# Fitting a minibinder to an acetyltransferase surface

The target is [ribosomal protein bS18]-alanine N-acetyltransferase from Gammaproteobacteria, and the binder is a 64-residue miniprotein.

Target sequence: MSAVLETPVPVFRPMTDADLDQIIQIENSAYTHPWTEMIFLDCLRVGYSCWIMEVDETIIAYGVMSVVAGECHLLNLCVKPDQQNSGYGSLLLEHLLILAREHKANIAFLEVRPSNHVALHLYQQAGFDEVGMRRNYYPAVIGREDAIILARHLA

Starting binder: MISRENLKLRFIHEFPNGYLLFRVELDDGREFFVPIPAKIVDSLSEDELYDFVIKRLNKVLEYD

A model of the two together, with the target as the first chain:
Amino acid sequence: MSAVLETPVPVFRPMTDADLDQIIQIENSAYTHPWTEMIFLDCLRVGYSCWIMEVDETIIAYGVMSVVAGECHLLNLCVKPDQQNSGYGSLLLEHLLILAREHKANIAFLEVRPSNHVALHLYQQAGFDEVGMRRNYYPAVIGREDAIILARHLA
Amino acid sequence: MISRENLKLRFIHEFPNGYLLFRVELDDGREFFVPIPAKIVDSLSEDELYDFVIKRLNKVLEYD
Repeated sequence: MSAVLETPVPVFRPMTDADLDQIIQIENSAYTHPWTEMIFLDCLRVGYSCWIMEVDETIIAYGVMSVVAGECHLLNLCVKPDQQNSGYGSLLLEHLLILAREHKANIAFLEVRPSNHVALHLYQQAGFDEVGMRRNYYPAVIGREDAIILARHLA
Repeated sequence: MISRENLKLRFIHEFPNGYLLFRVELDDGREFFVPIPAKIVDSLSEDELYDFVIKRLNKVLEYD
């Protein structure tokens, strides 16, 4: 078998509740204030677009978005900490935006912590621009942290 | 076990970083998307591309 046939590449697939044990392990390792399992279950129940990025048998990233009334809201995008800076976040993000366009979204919005420099860089490289701020939106170790609102036109 | 007969493979989109996105639809209705570097796709015959995708999907589905 040629070396080309052995090259690992990711697979994107829909999230199911069977994935949540692995997802919660990644979520807890990636964030100081992670989503709970109940939040992921609620997203699946309401029918948000929830996607897994898998290499071989391992979940390495996941994303959750809602698309309603011509707007995509990217609610969570997470890459396993030891896989960050491998380009996987941008691949998953572009996949979600393709799906958002298929669902008739003209614009994508997200919120991000100013302290999350990795995510800010990712979104800026993907063509998102700052369009606002929500004061004291996120919990923090001391007090609360603002949210930067980013947007990208999809049409 | 997934075989070529049970799978539809369709090119969807080229990503800015040189990956080509393929949609994979199984006979049972499950759907997968596989981003593959364009250099790899260009180096493979159609049969080899199917084998490449099937091998990865079998690993994801944990078939024995």

The binder's third strand pairs with a target strand through a backbone hydrogen bond from F33 to target F12. Binder H13, F15 and Y19 cover a target helix around L91 and I98, while binder R23 forms a salt bridge with target E102. The binder's second helix lies along the target's N-terminal stretch.

All structures and changes in binding described here are computed, not measured. Each variant is compared with the template, the best design so far.

## The central sheet

Binder F32 packs against target V11 and R13. What does the larger ring of F32W do?

Prediction: The mutation is severely damaging and is discarded. No reliable bound arrangement emerges, perhaps because the indole is too bulky beside the paired strands.

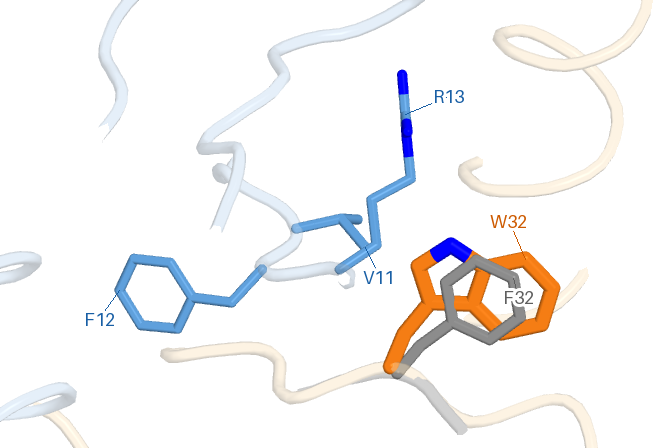
F32W near target V11, F12 and R13, with the variant laid onto the earlier pose (old side chain gray, new orange, target residues blue). Dashes in these pictures mark polar contacts in a single prediction; the discussion ignores those that don't recur across predictions.

Binder L21 touches target F12. How does L21Y compare?

Prediction: This variant binds far more tightly in the model and becomes the template. Tyrosine keeps F12, reaches target H95 and I98, and hydrogen-bonds to H95. Its length and polar tip probably help it bridge the target's strand and helix.

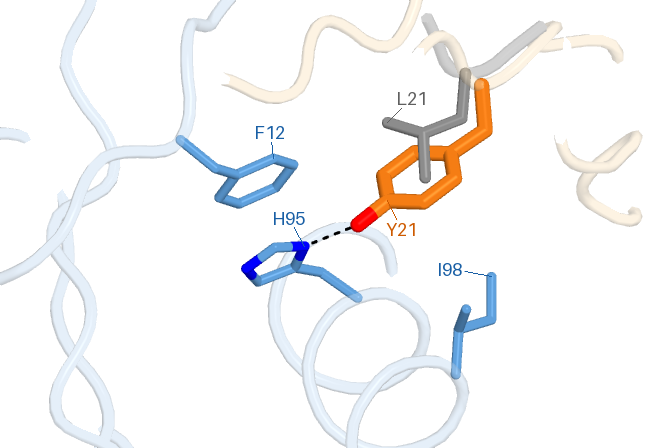
L21Y with target F12, H95 and I98.

## The second helix and its surroundings

Binder L44 packs on target L5, K55 grazes target E6, and Y63 packs against and hydrogen-bonds to target E57. What follows from L44M, K55M and Y63D together?

Prediction: Much weaker binding is expected, so the template stays. Both methionines only brush the target, and D63 makes no lasting contact. Replacing a hydrogen-bond partner of E57 with a like charge may hurt, but the three effects cannot be separated.

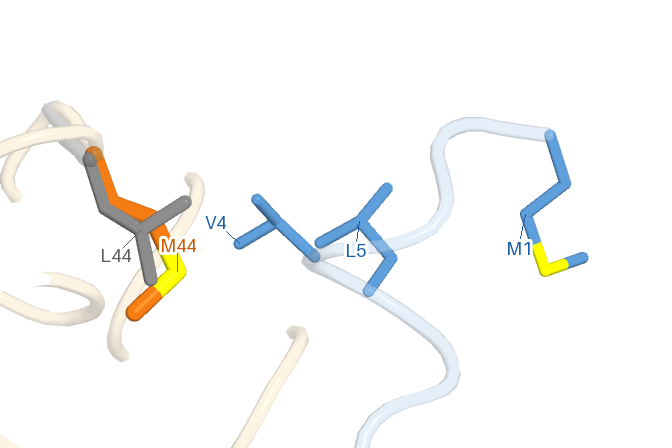
L44M with target M1, V4 and L5.

Binder V60 sits against target V11 and E54. What happens when V60A shortens it?

Prediction: The variant binds more weakly in the model and is dropped. Alanine still touches V11 but misses E54, and binder Y63 loses its hydrogen bond to E57. Valine's extra bulk probably helps seat this end of the helix.

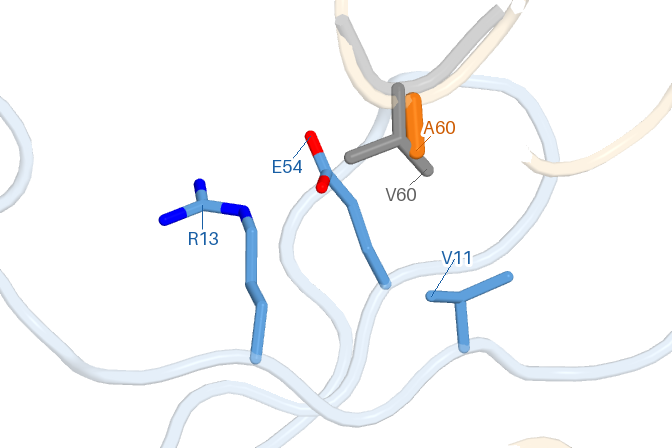
V60A with target V11, R13 and E54.

Now take binder R23, paired with target E102, along with L44 on target L5 and V60 on target V11 and E54. How do R23E, L44Q and V60Y fare?

Prediction: The combination is highly damaging, yields no dependable complex and is left behind. Repulsion from E102, lost nonpolar packing at L5 and crowding by tyrosine are all plausible, and none is isolated.

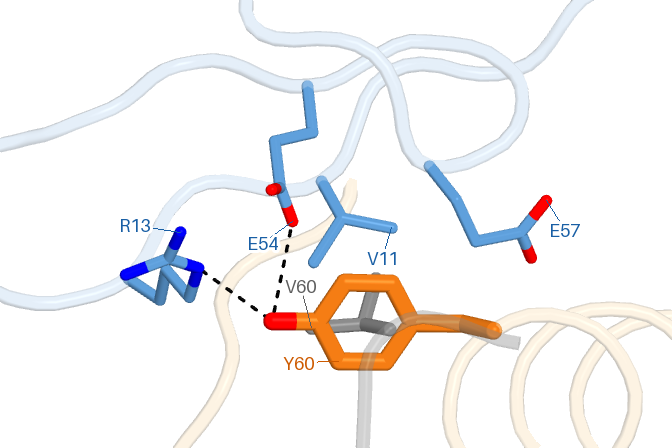
V60Y with target V11, R13, E54 and E57.

Binder R56 packs on target V9 and hydrogen-bonds to the backbone of target L5 and T7. What is the effect of R56M?

Prediction: Computed binding is far weaker, with no settled placement, and arginine stays. Methionine cannot donate those hydrogen bonds, which may matter for how this particular template holds the target's N-terminus.

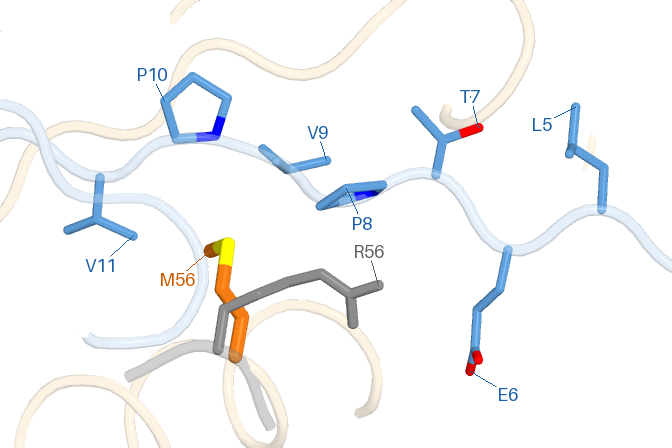
R56M with target residues L5 through V11.

## The hairpin loop and third strand

Binder N17 only skims target S90. What does one more methylene, N17Q, change?

Prediction: Tighter binding is expected, and the variant becomes the template. Glutamine hydrogen-bonds to S90 and packs on target L91, presumably because the same amide now reaches farther.

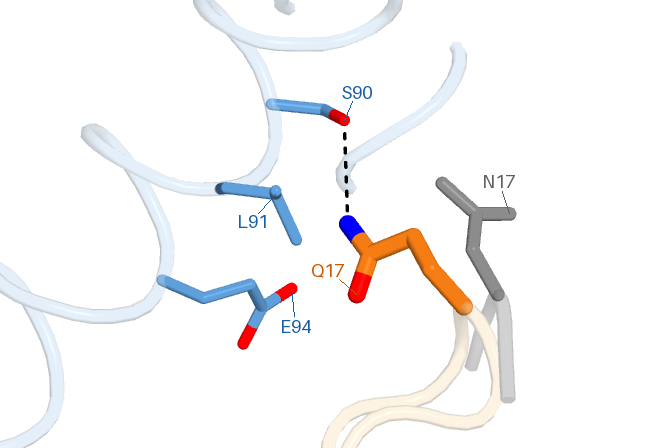
N17Q with target S90, L91 and E94.

Binder P35 packs on target P10 and F12, while binder I2 and D64 make no persistent contact. What comes of I2L, P35L and D64N?

Prediction: The set is advantageous, and all three mutations are carried forward. L2 remains off the target, and N64 just brushes target R13. L35 adds packing on target L91 and a backbone hydrogen bond to P10, while binder Y19 gains one to the backbone of target P8. Leucine has the backbone NH that proline lacks, so extended strand pairing is a likely contributor, though this variant cannot assign the credit.

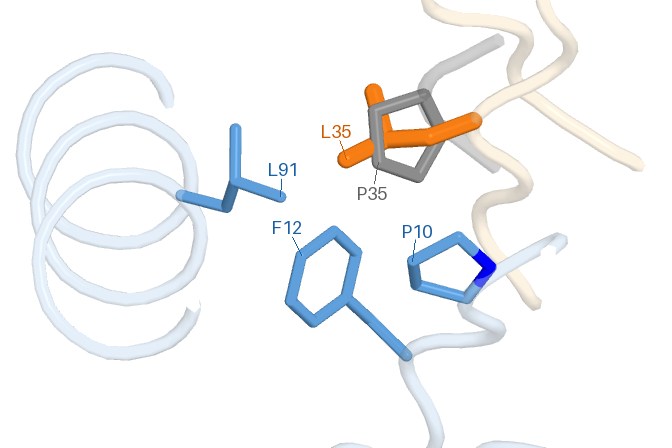
P35L with target P10, F12 and L91.

## Along the second helix to the C-terminus

In the current template, binder R56 packs on target V9 without its earlier backbone hydrogen bonds. How does R56Q do?

Prediction: Modelled binding is about the same, and the template stands. Glutamine also packs on V9, suggesting that the positive charge is dispensable here.

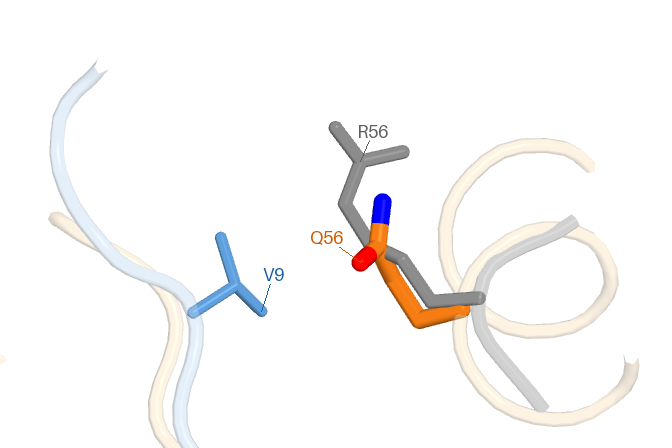
R56Q with target V9.

What about R56I, which offers target V9 a branched hydrocarbon in place of arginine?

Prediction: It is tolerated, though not adopted. Isoleucine keeps the V9 contact. The contrast with R56M may reflect the changed template, which no longer uses those hydrogen bonds.

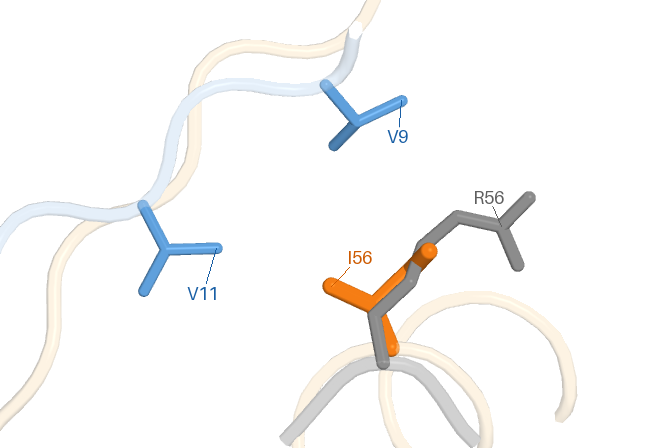
R56I with target V9 and V11.

Binder N64 lightly touches target R13. What does N64H do?

Prediction: Computed binding hardly changes, and asparagine remains. Histidine finds no regular partner, as might be expected at a peripheral chain end.

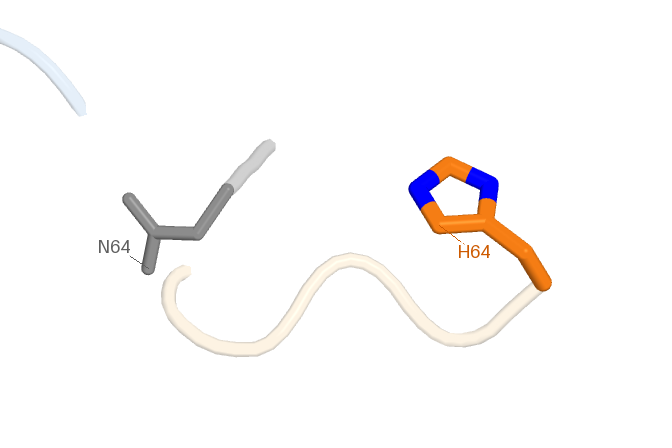
N64H, with the old binder laid onto the new pose and no target residue near enough to draw.

## Across the sheet face

Binder Y21 packs on target F12, H95 and I98 and hydrogen-bonds to H95. Binder F32 rests on target R13, and I36 grazes target V9. What do Y21R, F32M and I36V do together?

Prediction: They are tolerated, with no clear gain, so the template is unchanged. R21 retains the hydrogen bond but loses the ring's packing, M32 still meets R13, and V36 loses touch with the target. New contacts from binder Q17 to target G87 and binder L57 to target V11 may compensate.

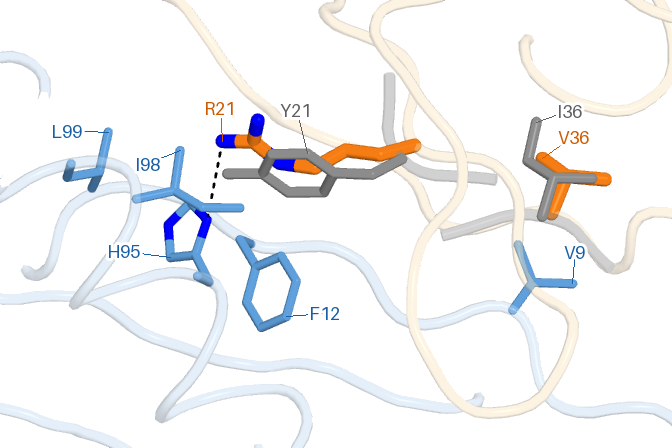
Y21R and I36V with target V9, F12, H95, I98 and L99.

Binder L35 bonds to the backbone of target P10 and packs among P10, F12 and L91. What does L35K bring?

Prediction: The mutation is strongly damaging and is rejected. No convincing bound structure appears, probably because burying a charge among these nonpolar residues is costly.

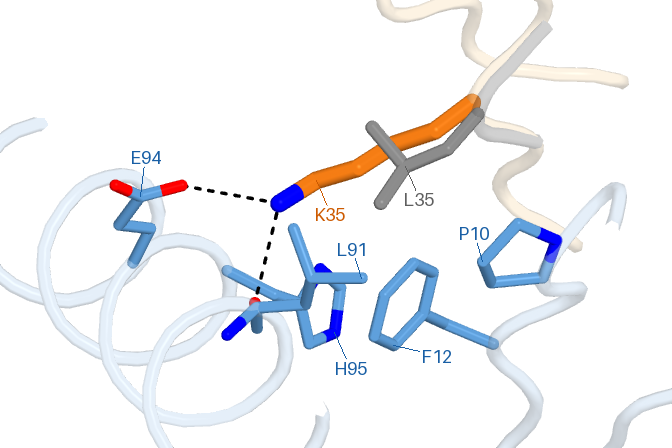
L35K with target P10, F12, L91, E94 and H95.

Return to binder Y21, lying on target F12, H95 and I98. How does Y21E fare?

Prediction: The variant is expected to bind much more weakly, and tyrosine stays. Glutamate still hydrogen-bonds to H95 but loses the packing, so that bond alone is not enough. The arginine variant lost the same packing and was tolerated, which hints that negative charge is unwelcome beside this helix, with its E94 and E102. That variant's other mutations blur the comparison.

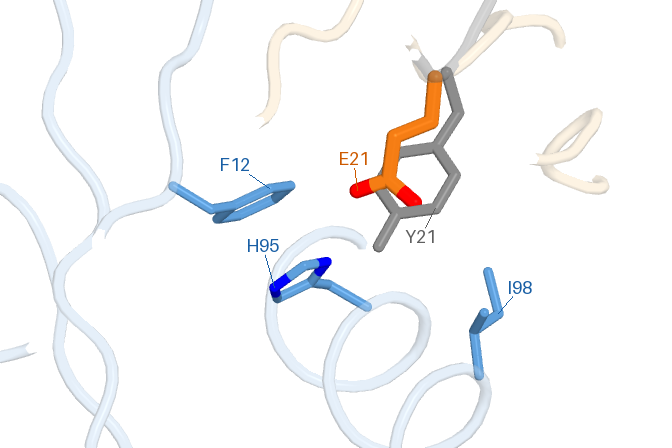
Y21E with target F12, H95 and I98.

What happens when L35A trims the binder leucine that lies among target P10, F12 and L91?

Prediction: Binding is weaker in the model, so leucine is kept. Alanine preserves the backbone hydrogen bond and touches F12, but no longer packs on P10 or L91, and binder Y19 loses its bond to target P8. The leucine side chain therefore seems to contribute beyond strand pairing.

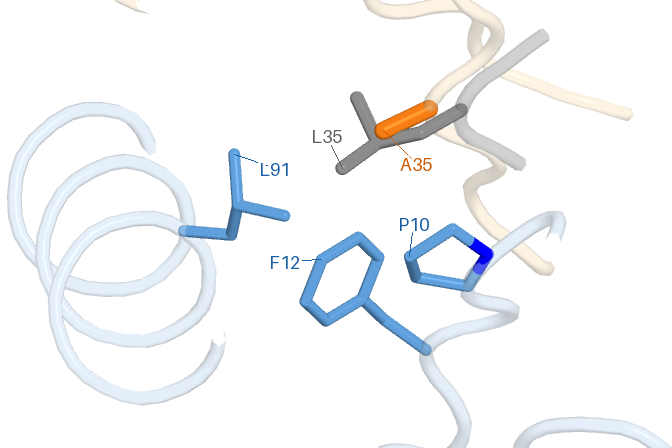
L35A with target P10, F12 and L91.

Binder E31 makes only glancing contact with target P14 and W51. What follows from the charge reversal E31R?

Prediction: Expected binding is essentially unchanged, and the template holds. R31 forms a salt bridge with target E102 while binder R23 loses its own, so one partner apparently just replaces another.

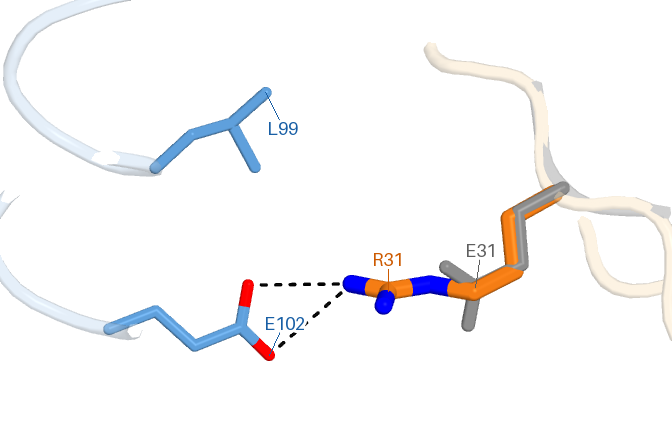
E31R with target L99 and E102.

## What this target wants

The best design carries I2L, N17Q, L21Y, P35L and D64N. It is predicted to bind far more tightly than the start, with a confidently modelled interface.

Final binder: MLSRENLKLRFIHEFPQGYLYFRVELDDGREFFVLIPAKIVDSLSEDELYDFVIKRLNKVLEYN

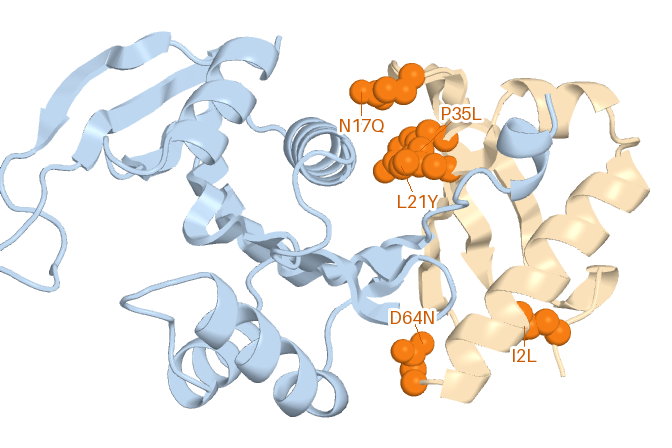
The final complex, with the target pale blue, the binder pale orange and side chains changed from the start as orange spheres.

The predictions favor a binder strand that pairs with target P10 and F12 through the backbones of L35 and F33. Around it, they favor a substantial nonpolar side chain at 35, tyrosine at 21 to span target F12, H95 and I98, and glutamine at 17 to reach target S90. Valine at 60 suits target V11 better than alanine. Binder F15, Y19 and F33 supply further aromatic packing, though they were never varied, and an arginine at 23 or 31 can pair with target E102.

Position 64 appears permissive, as does 56 in the final setting, although methionine there is predicted to be very damaging in an earlier template. The predictions argue against tryptophan at 32, glutamate at 21, lysine at 35, and shrinking 35 or 60 to alanine.